# Swapping side chains on a minibinder for ribosomal protein uS7cz/uS7cy

The target, seed-plant small ribosomal subunit protein uS7cz/uS7cy: MSRRGTAEEKIEKSDPIYRNRLVNMLVNRILKHGKKSLAYQIIYRAMKKIQQKTETNPLSVLRQAIRGVTPDIAVKARRVGGSTHQVPIEIGSTQGKALAIRWLLGASRKRPGRNMAFKFSSELVDAAKGSGDAIRKKEETHRMAEANRAFAHFR

The starting 77-residue minibinder: QSKLARKYIEKMYQAFMESKNTKASIKKLKKYRDDLKKDMEKVKDDPEEFKELEEILKSYNNAIKDEEEDLEEEEEQ

In silico complex, binder last:
């Protein structure tokens, strides 16, 4: 069995916290709602559950889920001529991924189930397939931006 | 983050990802938790490091509990 044998061996040998930007962003976002050590426990257990459910690289599922939930554009409330309008604002890559992570965590917390690792793994697998509440939130945000395209010049 | 905190976070990762089944992960987590308790005794006089390791110990206990619940569900099926 060589060191180049399987992708599974490569993935399991590296610490995803320090080598993967998306995992680092997850830890930091969970940390705002809890303790750092609990964030690692949730993430690592979720990754194991993803591997068990999909029999694929859990980092790939995570990337796919985040990509699917990442918005390109959102709306922001602006006061224009005495009334408030939803104005489309383009979202940069880093901000978009931060929003995607927030939506994935929020959707996970709403899921039925015993523990966050189970709920998060379920949401990630669904999001990677294009379903789940986080995907719906992203789609809703894009629909709102499109519906308000006429206000884009007020940003 | 201290060297000891980093060590036990990495060991937690190893326990989840390198174990073939839930029983194996529980066994490794319990071993590493006991090792952590021993290392915590060595740093009792450093309150910041001790507190940091206490939080990691809580995380180990939560992980073991959750893994034991998963094991019970697996064995019921």
């Amino acid at each position: 069995m060589s060191r180049r044998g399987t992708a599974e061996e490569k993935i399991e040998k590296s610490d995803p916290i320090y080598r993967n930007r998306l995992v680092n962003m997850l830890v930091n976002r969970i940390l705002k709602h809890g303790k750092k050590s609990l964030a690692y426990q949730i993430i690592y257990r979720a990754m194991k559950k993803i591997q068990q459910k999909t029999e694929t690289n859990p980092l790939s599922v995570l990337r796919q889920a985040i990509r699917g939930v990442t918005p390109d554009i959102a709306v922001k409330a602006r006061r224009v001529g005495g009334s408030t309008h939803q104005v489309p604002i383009e979202i940069g890559s880093t901000q978009g991924k931060a929003l995607a992570i927030r939506w994935l965590l929020g959707a996970s917390r709403k899921r039925p189930g015993r523990n966050m690792a189970f709920k998060f793994s379920s949401e990630l697998v669904d999001a990677a397939k294009g379903s789940g509440d986080a995907i719906r939130k992203k789609e809703e945000t894009h629909r709102m931006a499109e519906a308000n395209r006429a206000f884009a010049h007020f940003r | 983050q201290s060297k000891l905190a980093r060590k036990y976070i990495e060991k937690m990762y190893q326990a989840f990802m390198e174990s073939k089944n839930t029983k194996a992960s529980i066994k490794k987590l319990k071993k590493y938790r006991d090792d952590l308790k021993k290392d915590m005794e060595k740093v009792k006089d450093d309150p910041e490091e001790f507190k940091e390791l206490e939080e990691i110990l809580k995380s180990y206990n939560n992980a073991i509990k959750d893994e034991e619940e998963d094991l019970e569900e697996e064995e019921e099926q």

The site was mostly helical. Binder helix 1 laid hydrophobic side chains against target Pro16, Tyr40, Tyr44 and Met47. Helix 3 ran past target Ser37 and Gln41 and offered acidic groups to target Arg45, Lys48 and Lys49.

All structures here were predicted, and every verdict on binding was computed from their interfaces rather than measured. Each round changed the current lead, the best binder so far.

## Round 1: p.Ile56Val

Shortening Ile56 to valine in helix 3 left predicted affinity about level, and the swap was not kept. Valine preserved the packing against target Ser37 and added a backbone hydrogen bond to it, while binder Gln1 lost its bond to target Tyr18.

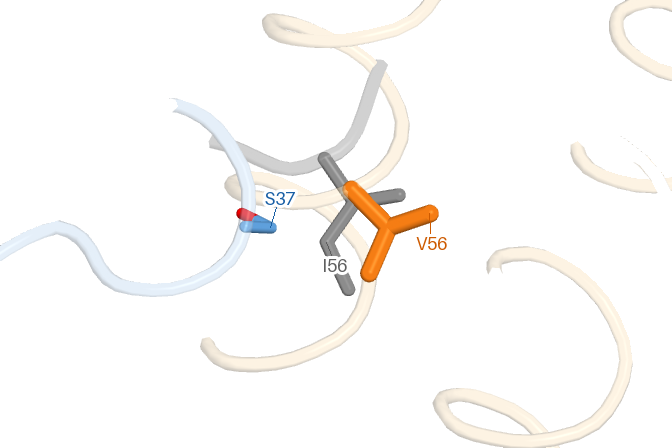
The p.Ile56Val swap, with the old side chain gray, the new one orange and target Ser37 blue. Only one of the repeated predictions is pictured each time, with dashes for its possible hydrogen bonds; the description keeps to bonds found in a majority of the models.

## Round 2: p.Glu10Asp and p.Asn21Pro

This pair underperformed in silico. Binder Glu10 had sat near the like-charged target Asp15, and aspartate retained that charge. Binder Asn21, in a loop, had no steady partner, though proline may have constrained the backbone. The variant could not be placed reliably, leaving the cause open.

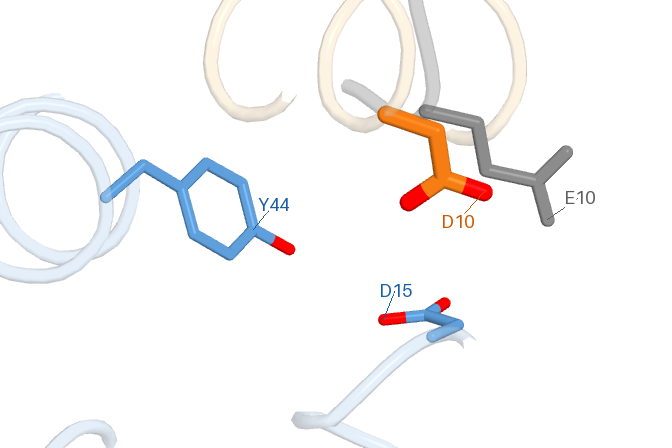
The p.Glu10Asp swap overlaid on the earlier pose, near target Asp15 and Tyr44.

## Round 3: p.Tyr13Glu, p.Glu55Asp and p.Asp66Leu

Together these swaps made a poorer predicted binder, with an uncertain pose. They removed the binder ring resting on target Pro16 and Tyr44, shortened a residue hydrogen-bonded to target Ser37, and took away an acid engaging target Gln41 and Arg45. Any of these could have mattered.

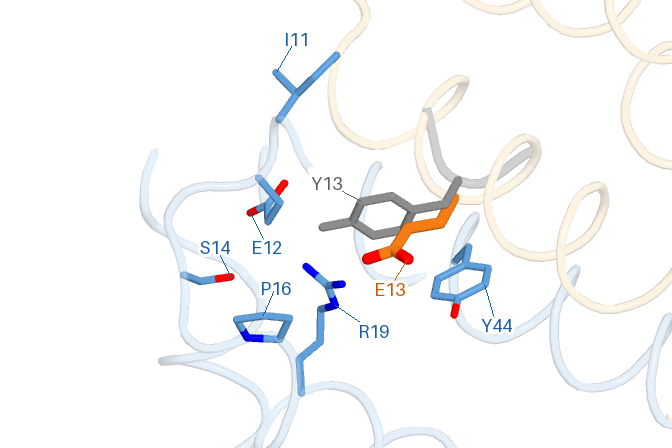
The p.Tyr13Glu swap with target Pro16, Arg19 and Tyr44.

## Round 4: p.Met17Phe and p.Ser59Ala

The double swap scored about level with the current lead and was set aside. Binder Phe17 kept methionine's contacts with target Met47 and Lys48 but not Pro58. Binder Ala59 still touched target Ser37, without serine's hydrogen bond. New helix 1 packing on target Pro16, Ile17 and Tyr18 may have offset the losses.

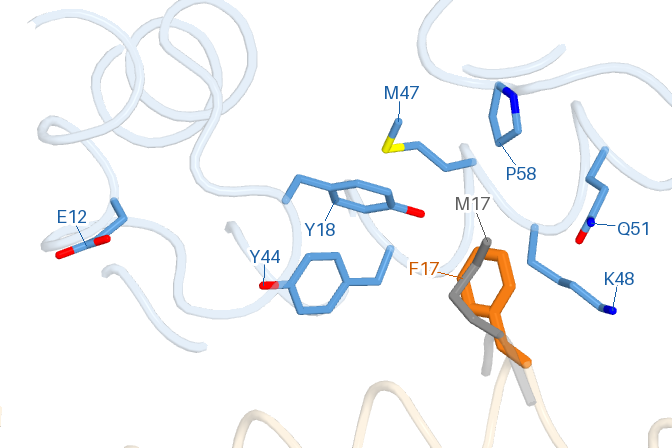
The p.Met17Phe swap among target Met47, Lys48 and Pro58.

## Round 5: p.Tyr13Gly, p.Ile56Val and p.Glu67Tyr

With this trio, the modelled interaction got weaker, and no dependable pose emerged. The valine had been tolerated alone, so suspicion fell on the other swaps: glycine removed the ring facing target Tyr44, and tyrosine replaced an acid paired with target Arg45 and Lys48.

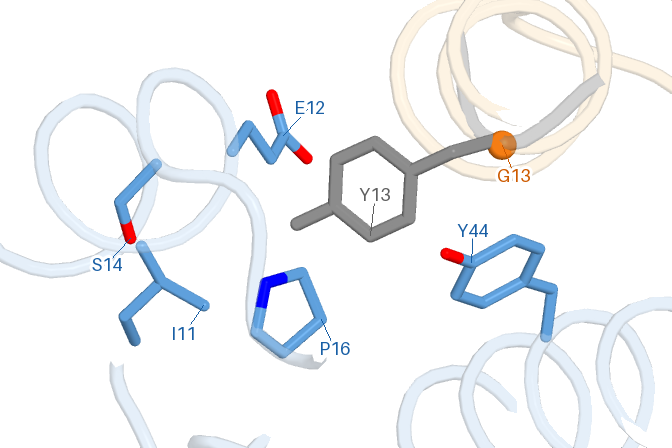
The p.Tyr13Gly swap superimposed on the earlier pose, beside target Pro16 and Tyr44.

## Round 6: p.Phe16Trp, p.Glu18Asp and p.Glu55Gln

Predicted affinity was lower after these swaps. Binder Phe16 had lain against target Tyr44 and Arg45, where tryptophan may have been too bulky. However, the pose was unresolved, and changes to binder Glu55, beside target Ser37, or to the unpartnered loop residue Glu18 could also have contributed.

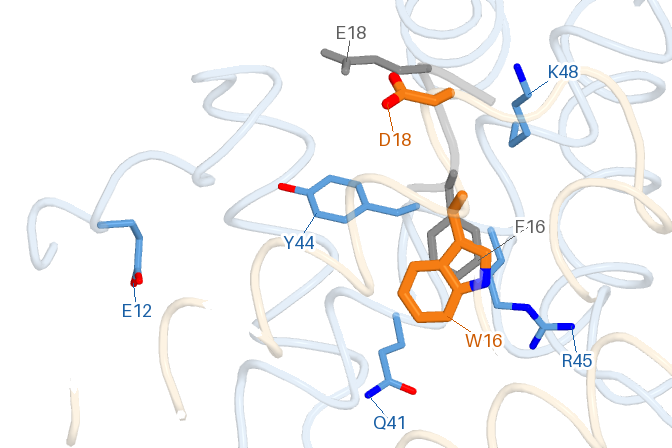
The p.Phe16Trp and p.Glu18Asp swaps with target Tyr44, Arg45 and Lys48.

## Round 7: p.Met12Ile, p.Glu67Gln and p.Asp70Glu

This combination scored below the current lead and found no convincing placement. Binder Met12 had touched target Gln41, while binder Glu67 and Asp70 had formed salt bridges across target Arg45, Lys48 and Lys49. Neutralizing one acid and lengthening the other plausibly disturbed that network, though neither change was tested separately.

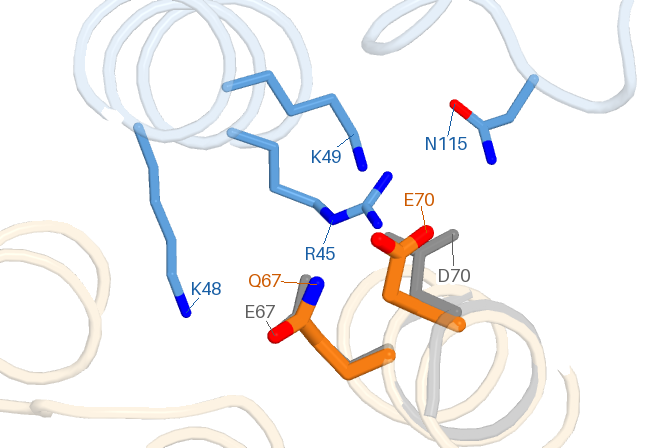
The p.Asp70Glu and p.Glu67Gln swaps laid over the earlier pose, with target Arg45, Lys48 and Lys49.

## Round 8: p.Tyr13Phe

Phenylalanine in place of Tyr13 gave a poorer predicted binder. The ring that had met target Pro16 and Tyr44 remained, so the missing hydroxyl apparently mattered. The contacts did not explain why: tyrosine had shown no hydrogen bond to the target, and the new pose was unreliable.

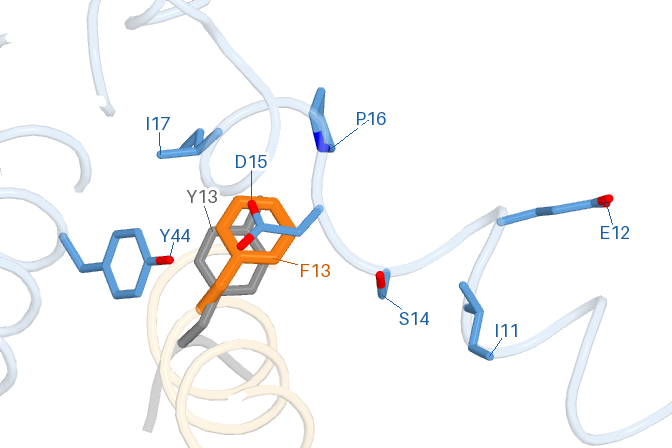
The p.Tyr13Phe swap near target Asp15, Pro16 and Tyr44.

## Round 9: p.Arg6Phe

Replacing Arg6 in helix 1 with phenylalanine made little difference in silico, and the current lead stood. Arginine had only grazed target Tyr18, and the ring found no lasting partner, suggesting it had little to pack against.

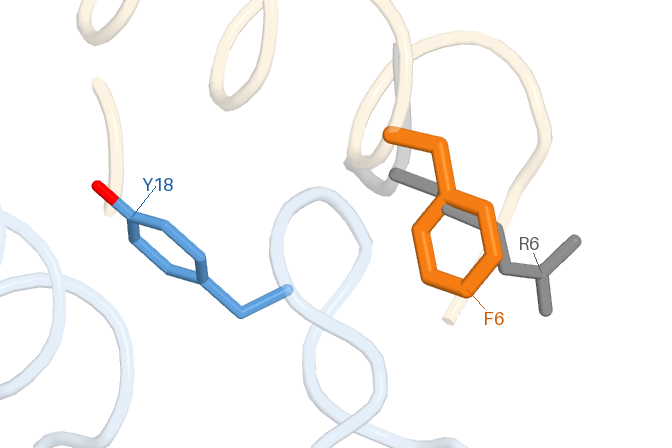
The p.Arg6Phe swap beside target Tyr18.

## Round 10: p.Ala63Asp

Aspartate at position 63 of helix 3 weakened the modelled interaction and left the pose in doubt. Alanine had nestled against target Gln41. A larger, charged group probably fitted badly there, since burying a carboxylate costs it favorable contact with water.

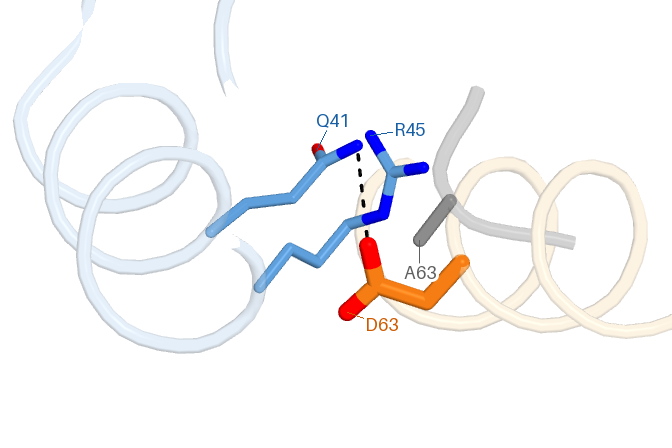
The p.Ala63Asp swap with target Gln41 and Arg45.

## Round 11: p.Ile9Met, p.Ile56Val and p.Ser59Ala

This trio outperformed the starting design in silico and became the current lead. Binder Met9 kept isoleucine's packing on target Tyr40 and Tyr44 and also reached Ser37, which binder Val56 now only brushed. Binder Ala59 gave up serine's hydrogen bond but rested against both target Ser37 and Leu38.

A flexible methionine and smaller helix 3 residues may have fitted this patch more closely. The valine and alanine had appeared in neutral rounds, but methionine was never tried alone, so the credit belonged to the combination.

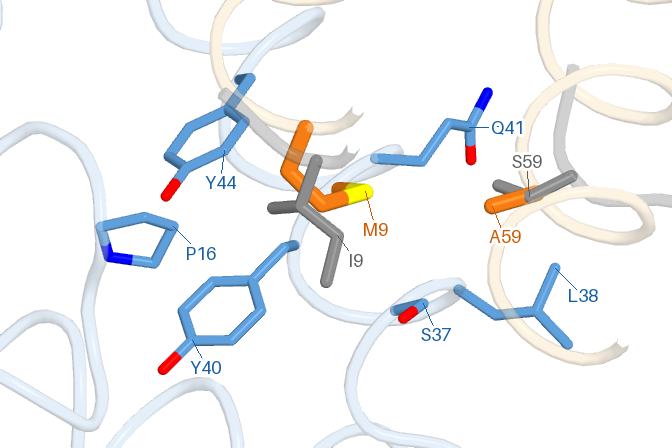
The p.Ile9Met and p.Ser59Ala swaps with target Ser37, Leu38, Tyr40 and Tyr44.

## Round 12: p.Arg6His, p.Glu55Phe and p.Ala59Ser

These swaps sent predicted affinity far lower, with no trustworthy pose. Binder Arg6 had lacked a steady contact, whereas Glu55 had lain against target Lys35 and Ser37, and binder Ala59 against target Ser37 and Leu38. An aromatic ring replacing an acid beside lysine, plus a restored hydroxyl, may have spoiled that fit.

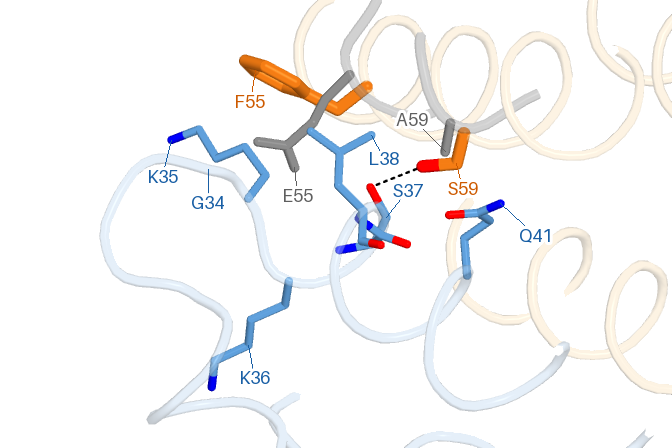
The p.Ala59Ser and p.Glu55Phe swaps near target Lys35, Ser37 and Leu38.

## Round 13: p.Glu10Gln and p.Glu69His

The pair scored above the current lead, and both swaps were carried forward. Binder Gln10 packed against target Asp15, where glutamate had made no steady contact; a neutral amide presumably approached the acid more easily. Binder His69 lost glutamate's glancing contacts with target Arg114 and Asn115, and binder Gln1 gained a hydrogen bond to target Ser37. Neither swap's share was isolated.

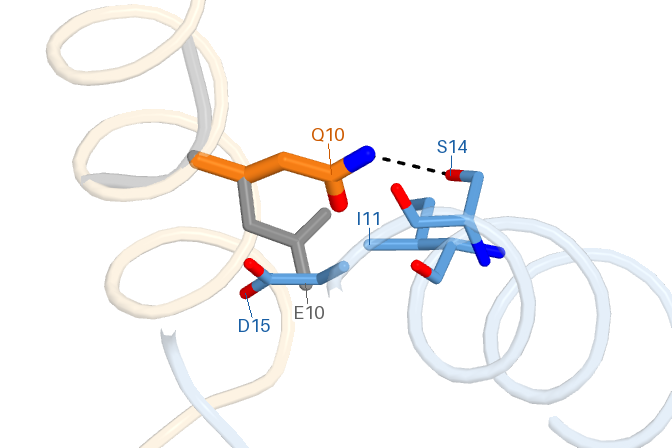
The p.Glu10Gln swap, with the old binder overlaid on the new pose, near target Ser14 and Asp15.

## Round 14: p.Tyr13Asn and p.Lys58Met

A far poorer predicted binder came from these two swaps. Binder Asn13 kept contact with target Ile17 and Tyr44 and hydrogen-bonded to Tyr18, but lost target Met47. Binder Gln1 and Met9 both let go of target Tyr18. Binder Met58 packed more fully on target Leu38 than lysine had, making the lost ring the likelier, though unproven, cause.

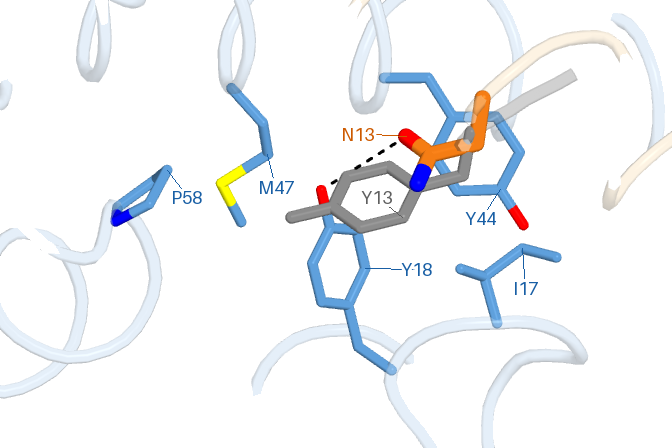
The p.Tyr13Asn swap among target Ile17, Tyr18, Tyr44 and Met47.

## Round 15: p.Met17Phe

With phenylalanine replacing Met17, the modelled interaction got stronger, and the swap was kept. The ring held target Met47 and Lys48 and exchanged Gln51 and Pro58 for Ile17. Binder Tyr13 gained target Ser14, Asp15 and Pro16, although binder Met9 lost target Tyr18 and Tyr44.

Helix 1 seemed to have settled differently. The same swap had been part of neutral round 4, so its value may have depended on the surrounding sequence.

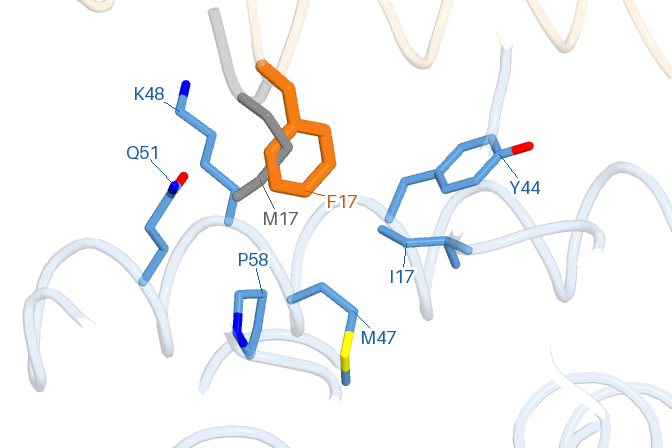
The p.Met17Phe swap with target Ile17, Met47, Lys48 and Gln51.

## Round 16: p.Ala59Asp

Aspartate at position 59 scored far below the current lead and yielded no credible pose. Alanine had been tucked against target Ser37, Leu38 and Gln41. As in round 10, the swap probably forced charge into a snug spot with no compensating partner.

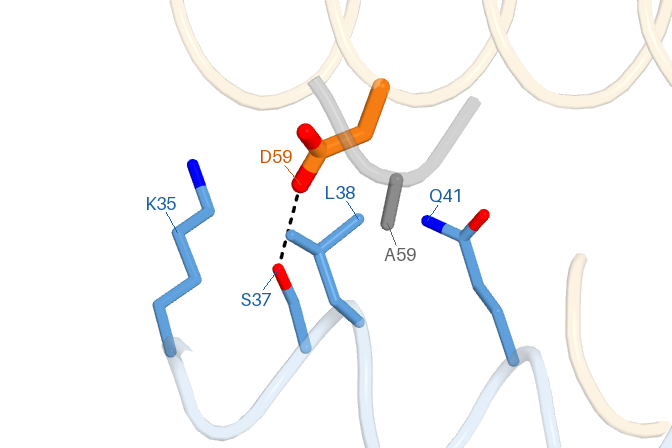
The p.Ala59Asp swap beside target Ser37, Leu38 and Gln41.

## The resulting design

The best design overall came from round 15: QSKLARKYMQKMYQAFFESKNTKASIKKLKKYRDDLKKDMEKVKDDPEEFKELEEVLKAYNNAIKDEEHDLEEEEEQ

It carried p.Ile9Met, p.Glu10Gln, p.Met17Phe, p.Ile56Val, p.Ser59Ala and p.Glu69His. Its predicted affinity was far higher than the starting design's, and its interface was modelled with confidence.

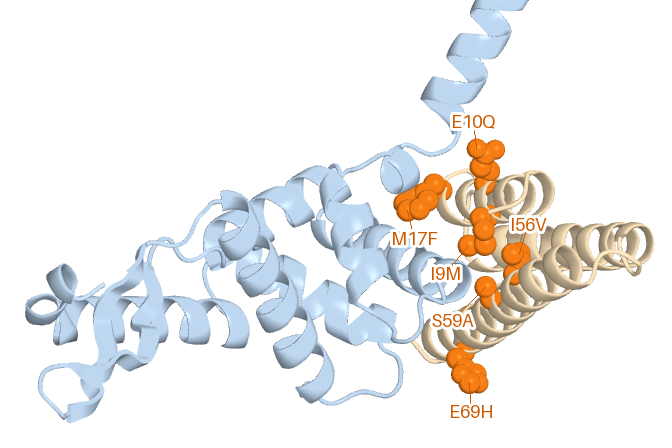
The final complex, with the target pale blue, the binder pale orange and the changed side chains as orange spheres.

## What this target wants from a binder

On binder helix 1, the predictions favored aromatic Tyr13, Phe16 and Phe17 covering the surface around target Ile17, Tyr44 and Lys48. Binder Met12 added packing, while flexible Met9 and neutral Gln10, finally hydrogen-bonded to target Ser14, each arrived within a favorable combination.

On helix 3, they favored small alanines at 59 and 63 against target Ser37, Leu38 and Gln41. Binder Glu55 hydrogen-bonded to target Ser37, and the binder acids Asp66, Glu67 and Asp70 complemented target Arg45, Lys48 and Lys49.

The clearest things to avoid were aspartate at binder position 59 or 63 and replacement of Tyr13, even by phenylalanine. Altering binder Phe16, Glu55 or the salt-bridging acids also looked unfavorable in silico, although that evidence came only from combined swaps.